The site on this PilZ domain-containing protein from Sphingomonas posed a mixed chemical problem. An exposed strand offered backbone hydrogen bonds, but its side chains interspersed arginines and acids with hydrocarbon, and a partly nonpolar helix lay alongside. All structures and binding effects described here were computed, not measured, and may be mistaken.

Target sequence: MHSDLRRELRVQVCIESVMGSSMLGKRKVELLDISNLGCRVSCSLDVPTGTHVVLTMPSLSPISAQVRWSRQGGLGLRFATPLHPLVLERIVVLNRPH

Starting design, a 91-residue minibinder: MHEKHGYAFIGKLKVKVDNIEITAIDDKTGEEIEETVNIKPGYTIKEIAKIIKNLAKKYPNKKLEVDILMEVGSMKDLKKFSKELLKELNQ

Co-folded model of the target and the binder:
Amino acid sequence: MHSDLRRELRVQVCIESVMGSSMLGKRKVELLDISNLGCRVSCSLDVPTGTHVVLTMPSLSPISAQVRWSRQGGLGLRFATPLHPLVLERIVVLNRPH
Amino acid sequence: MHEKHGYAFIGKLKVKVDNIEITAIDDKTGEEIEETVNIKPGYTIKEIAKIIKNLAKKYPNKKLEVDILMEVGSMKDLKKFSKELLKELNQ
Repeated sequence: MHSDLRRELRVQVCIESVMGSSMLGKRKVELLDISNLGCRVSCSLDVPTGTHVVLTMPSLSPISAQVRWSRQGGLGLRFATPLHPLVLERIVVLNRPH
Repeated sequence: MHEKHGYAFIGKLKVKVDNIEITAIDDKTGEEIEETVNIKPGYTIKEIAKIIKNLAKKYPNKKLEVDILMEVGSMKDLKKFSKELLKELNQ
């Protein structure tokens, strides 16, 4: 059987975005780090683990995600589908001039 | 030339590893154990790989999610770091 170890490289970012859910409506959040599998956002509200959210970054299509944890003014989000490497590269580029 | 805002580099790569976060998950109960290791400046990729291997040995019968929090100078640096780290982890 394959190893049950999953490795994730998360890149620190600073991206103002909108996070939406049926429970909380739309909220401005700041992405703090991102990987192919998920991200961490700044959010002052406690959001229950398992909550489905939609994350919208500037100039990108909405991304479905689920809250993995809510602690200390932050949320850990897991994307419903891992980001394609080219999508992740595009997101990282959006944080600086070309 | 000098670091600004605490940034550091690993060899020629413009990459700084801030911490390694592990979540060890019991598949049967769903219980999770979380551990964080802060990374000091000057650690090599080999040393970082060893930290990950030691954490994996600490939780031998659990699913492990290992998050490596990084600051990167470019996506090229990130990709090269990822390849080198994987190489060290497989040794």

The binder's third strand paired with target residues D4 to Q12 through the backbones of L64, V66, I68 and M70, while its second helix met the target's R7, L9, E89 and V92. Each variant was built on the running best, initially this design.

## Variant 1

Applied to the running best, D18F+E65D was predicted to disfavor binding strongly. Binder D18 had hydrogen-bonded to target Q12, and binder E65 had formed salt bridges with target R68 and R78. Phenylalanine cannot make that hydrogen bond and aspartate has less reach, so either might explain why no reliable complex emerged.

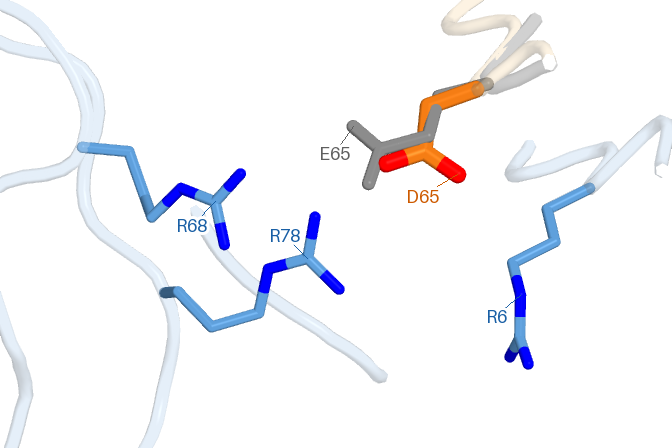
E65D beside target R6, R68 and R78, with the old side chain gray, the new one orange and target residues blue. Throughout, dashed lines are the polar contacts of just the one model drawn; only those that persist from model to model count as bonds in the text.

## Variant 2

L85F+L89E, when placed in the running best, shifted predicted binding very unfavorably. Binder L85 had rested against target R7, which L89 only grazed. The new pose was uncertain; added bulk or charge may have disturbed the binder's second helix.

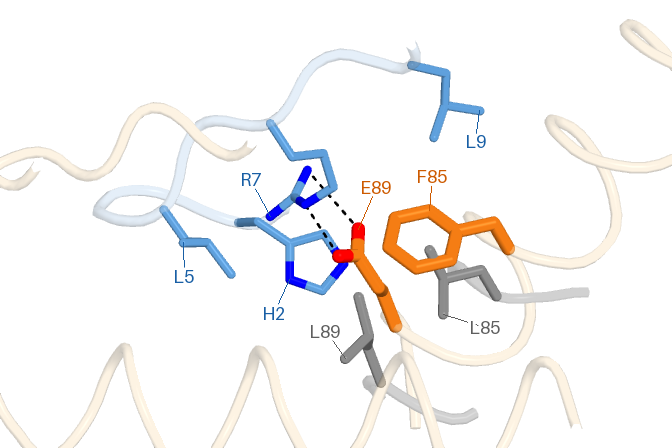
L85F and L89E with target H2, L5, R7 and L9.

## Variant 3

Given K62H+V72L+L78E+L86F, the variant was expected to fall far short of the running best. Binder V72 and L78 had contacted target V11 and L9, respectively, while the other positions were peripheral. A carboxylate against leucine was a plausible liability, but without a dependable pose no cause could be singled out.

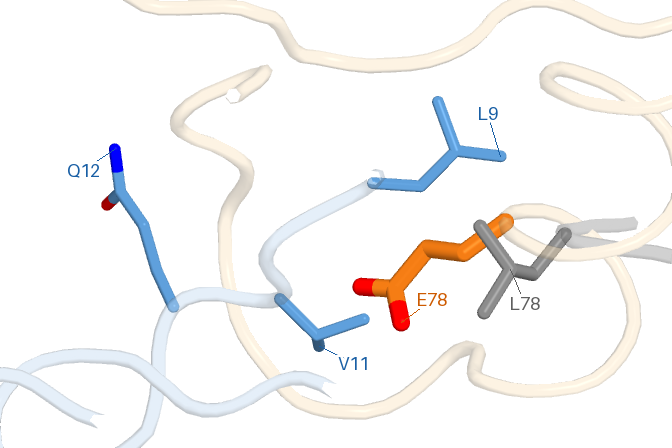
L78E near target L9, V11 and Q12, overlaid on the earlier pose.

## Variant 4

The E21Q+K62R+M70Q+L89M variant was predicted to lose much affinity and had no well-defined placement. Of these binder residues, only M70 had been closely engaged, lying against target L9 and pairing with the R10 and Q12 backbone. Glutamine may have been too polar there.

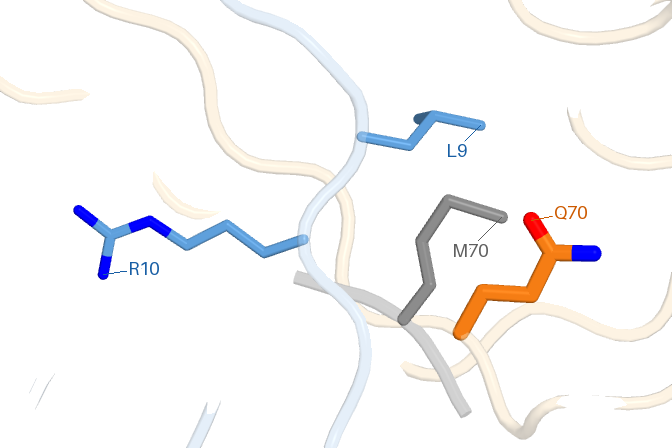
M70Q with target L9 and R10.

## Variant 5

Per the model, M70V+V72I+G73W+M75W probably enhanced recognition of the target. Binder V70 kept the backbone pairing and faced target V11 instead of L9, while I72 spanned target V11 and V92. Binder W73 reached target H98. Binder W75 retained methionine's contacts with target E89 and V92, adding L88 and a hydrogen bond to E89.

Broader nonpolar coverage of the target's helix plausibly outweighed binder L78's lost contact with L9. The substitutions, whose shares could not be separated, entered the running best together.

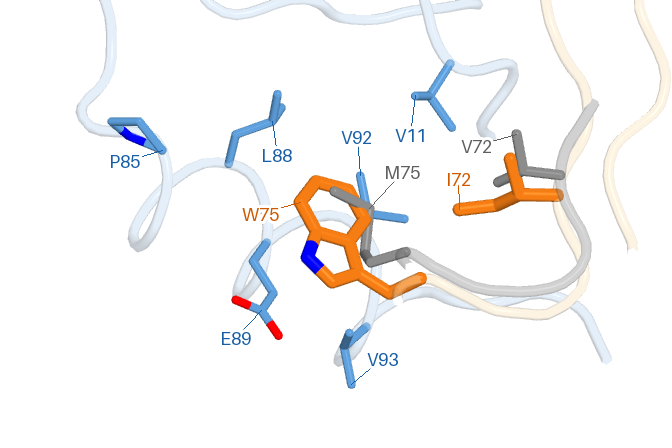
M75W and V72I with target V11, L88, E89 and V92.

## Variant 6

Applied to the running best, L64I+V66Y heavily disfavored modelled binding and left the arrangement unresolved. Both binder positions had touched target L5 and paired with the backbone from D4 to E8. Altered branching or a bulky ring may have crowded the strands apart.

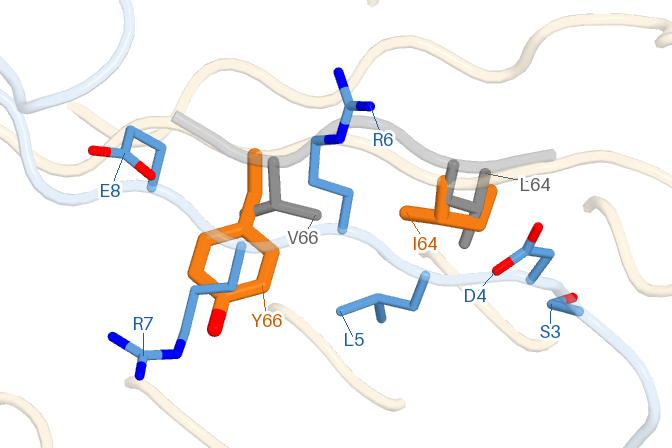
V66Y and L64I along target residues S3 to E8, overlaid on the earlier pose.

## Variant 7

N19S+E65I, when placed in the running best, shifted computed binding unfavorably. Binder position 19 had no lasting target contact either way. Binder E65 had by then only skirted target R6 and R68, and isoleucine merely brushed R6. The binder's D67 also lost its salt bridge to target R40, and its W73 left H98. Removing an acid from this basic neighborhood may have contributed.

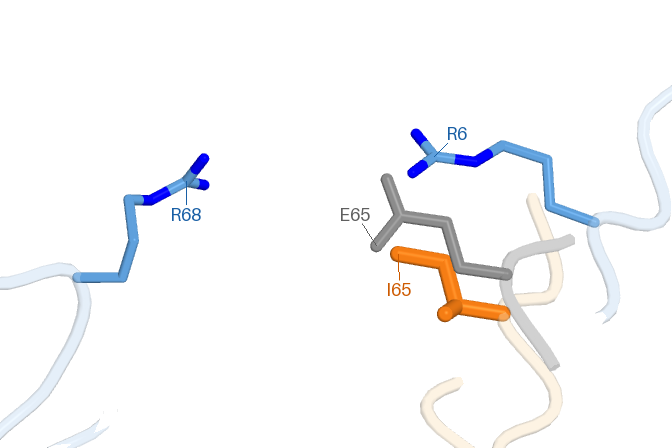
E65I near target R6 and R68.

## Variant 8

Given D18K, the variant was expected to surpass the running best, and it took that place. Binder D18 had been making only marginal contact with target Q12, whereas lysine both hydrogen-bonded to it and lay against it. The longer side chain probably reached the amide more easily. The gain came despite binder W73 losing target H98.

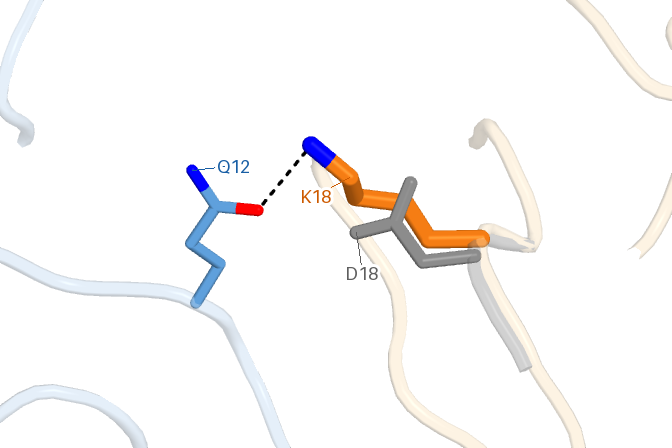
D18K beside target Q12.

## Variant 9

The V66E+L69R+E71L+S74W variant was predicted to lose affinity sharply, with no credible docking. Binder V66 had nestled against target L5 and R7, and L69 against R10, Q12 and D33; the others had scarcely touched the target. Charging these nonpolar strand positions, notably with arginine near target R10, may have been costly.

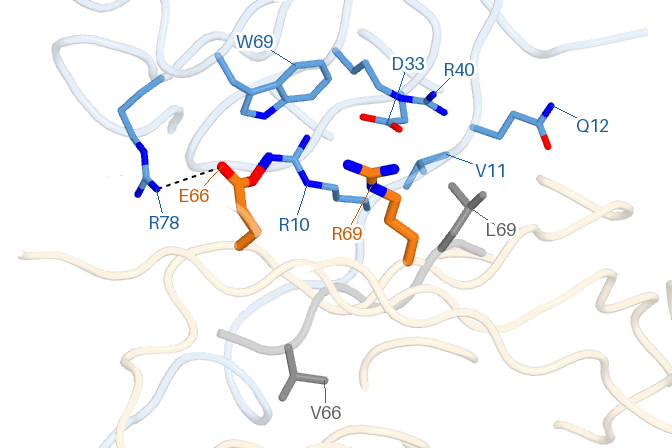
L69R and V66E with target R10, Q12, D33 and R40.

## Variant 10

Per the model, V70D+F81E probably impaired recognition severely. Binder V70 and F81 had covered target V11 and L9, respectively. No trustworthy pose remained, consistent with the cost of stripping water from carboxylates against hydrocarbon.

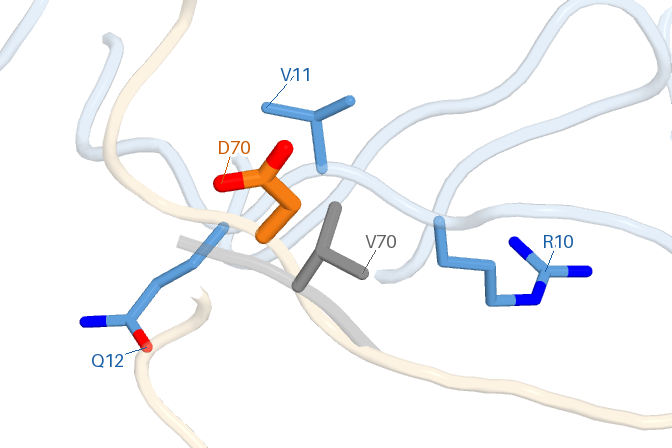
V70D near target R10, V11 and Q12, overlaid on the earlier pose.

## Variant 11

Applied to the running best, V70K was computed to disfavor binding strongly. This substitution alone removed any convincing complex, where valine had adjoined target V11 and paired with R10 and Q12. Together with the glutamine and aspartate variants, it suggested that binder position 70 needed a nonpolar side chain.

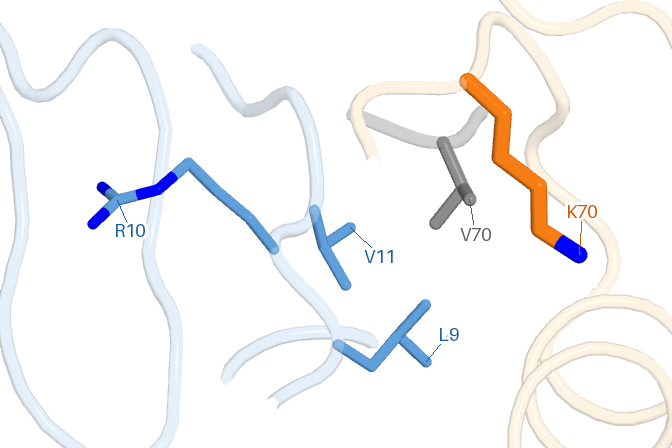
V70K with target L9, R10 and V11.

## Variant 12

A56R+K63I, when placed in the running best, shifted predicted binding far downward. Binder A56 had sat at the fringe of target H2 and L5, and K63 against target D4. Crowding by arginine or loss of a positive charge near the aspartate could explain the indeterminate pose.

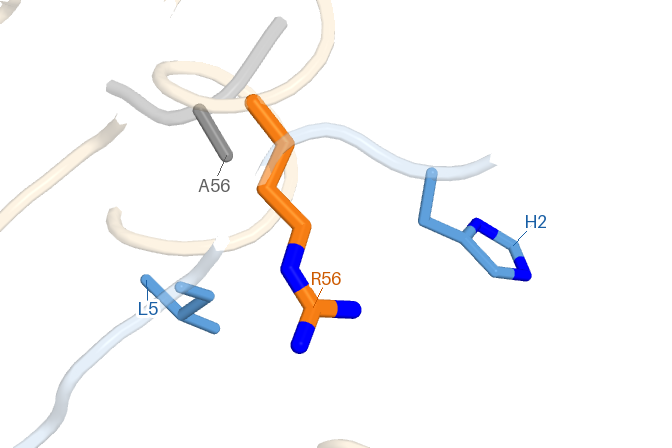
A56R near target H2 and L5.

## Variant 13

Given E21I+I68E+E71K+L78E, the variant was expected to trail the running best by a wide margin. Binder E21 had formed a salt bridge with target R40, and I68 had contacted target L9, with L78 nearby. The substitutions removed that acid and brought charge toward the leucine. Either could have mattered, but the complex was too uncertain to tell.

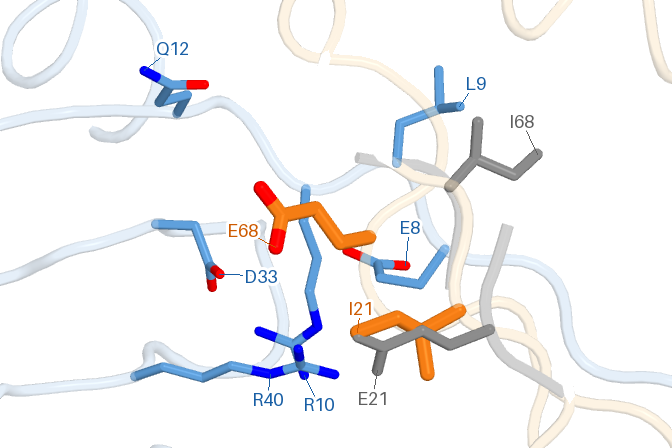
I68E and E21I with target L9, R10 and R40, overlaid on the earlier pose.

## Variant 14

The K63R+L86Y variant was predicted to keep roughly the affinity of the running best and was not adopted. Binder R63 preserved lysine's charge and its contact with target D4. Binder Y86 engaged target R7 more fully than leucine had, perhaps offsetting binder E65's lost salt bridge to target R68.

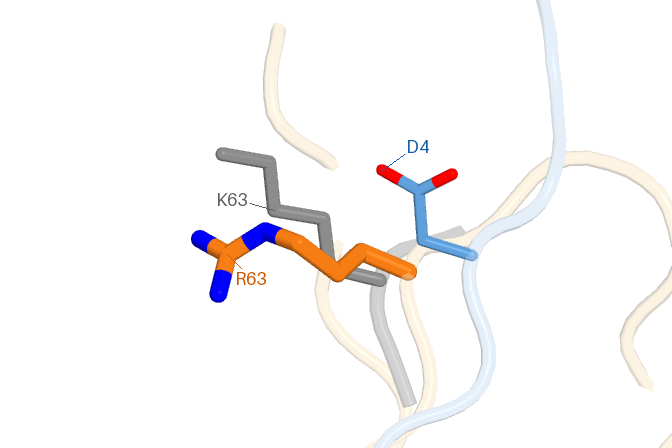
K63R beside target D4.

## Variant 15

Per the model, I68V+W75Y probably impaired recognition greatly. Binder I68 had covered target L9, and W75 had spread over target L88, E89 and V92. Both replacements were smaller, and reduced coverage may explain why the binder found no secure seat.

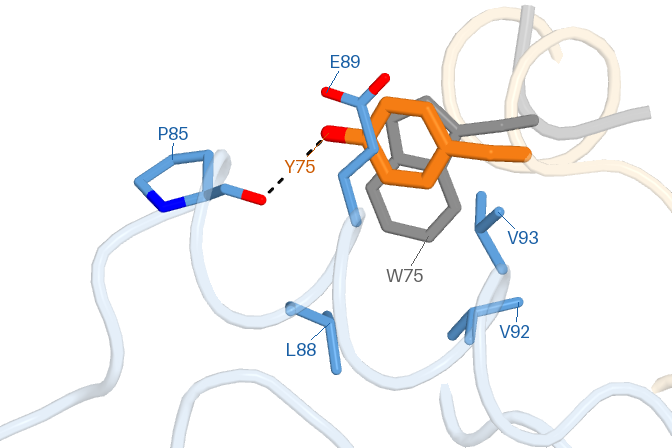
W75Y with target L88, E89 and V92.

## Variant 16

Applied to the running best, L55A+S82E favored modelled binding, and both substitutions were carried forward. Binder position 55 stayed away from the target. Binder E82 lay against target L9, which serine had hardly reached, perhaps using its methylenes while leaving its charge in water.

Elsewhere, binder Y59 and K62 gained hydrogen bonds involving backbone with target H2, although binder D27 approached the like-charged target D4. A subtle repositioning may have contributed.

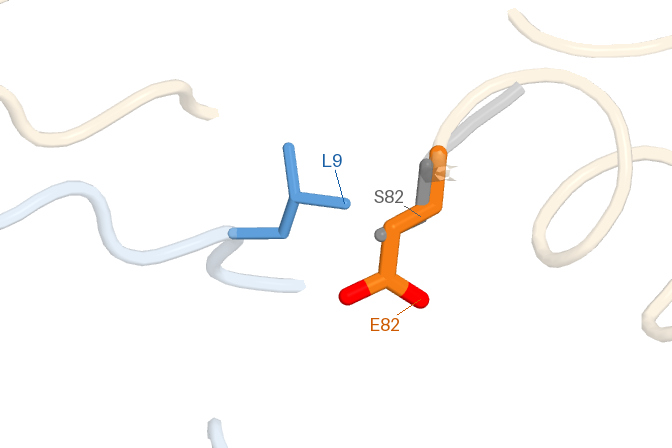
S82E beside target L9.

## Variant 17

H2K+L69F, when placed in the running best, shifted predicted binding unfavorably. The binder's own position 2 made no persistent contact before or after. Binder F69 kept leucine's contacts with target R10 and D33 but exchanged Q12 for R40, suggesting that the flat ring fitted this spot less well.

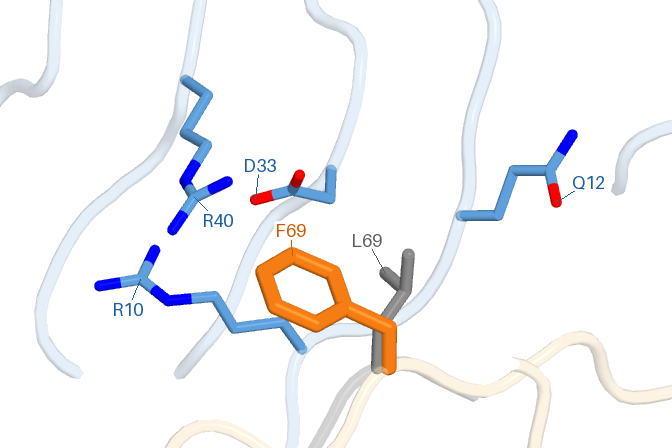
L69F with target R10, Q12, D33 and R40.

## Variant 18

Given K18M+L64F+D67N+I68V, the variant was expected to fall well below the running best. Binder F64 and V68 preserved the strand pairing and the contacts with target L5 and L9. However, binder M18 let go of target Q12, and N67, though still against target R10, lacked aspartate's salt bridges to R6, R10 and R40. Binder A56 and Y59 also lost target H2.

These losses plausibly outweighed relief of like-charge contacts with target D4 and E8. The survival of V68's contacts also hinted, without proof, that W75Y had been the greater problem in variant 15.

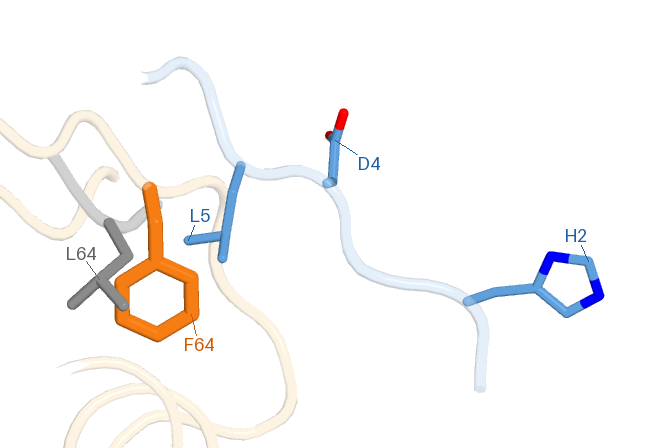
L64F with target H2, D4 and L5.

## Variant 19

The I10L variant was predicted to retain about the same affinity and was not kept. Neither isomer made sustained target contact from this binder loop, consistent with the neutral outcome.

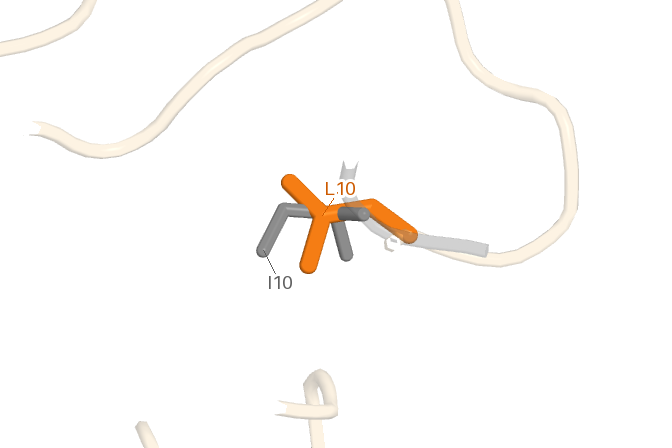
I10L, with no target residue close enough to be drawn.

## The resulting design

Variant 16 was the overall best, carrying D18K+L55A+M70V+V72I+G73W+M75W+S82E. It was predicted to bind far better than the starting design, through a confidently modelled interface.

Final sequence: MHEKHGYAFIGKLKVKVKNIEITAIDDKTGEEIEETVNIKPGYTIKEIAKIIKNAAKKYPNKKLEVDILVEIWSWKDLKKFEKELLKELNQ

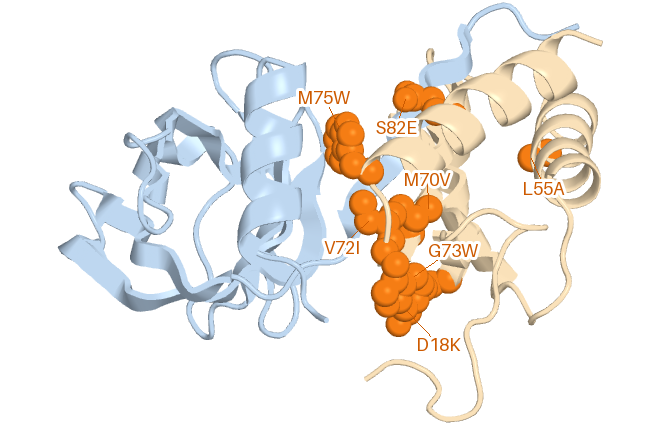
The final complex, with the target pale blue, the binder pale orange and the substituted side chains as orange spheres.

The predictions favored a binder strand paired with target D4 to Q12, with nonpolar side chains at binder positions 64, 66, 68 and 70. Binder I72 and W75 extended that surface onto the target's helix, and F81 and E82 covered target L9. Around it, the favored design placed acids at binder 21, 65 and 67 toward the target's arginines, leucine at 69 over target R10, a base at 63 beside target D4, and lysine at 18 toward target Q12.

The clearest thing to avoid was charge at binder position 70. On the weaker evidence of combined substitutions, the predictions also disfavored charge at 66, 68, 78 or 81, bulky residues at 56, 66 or 69, a smaller ring at 75, and removal of the acids facing the arginines.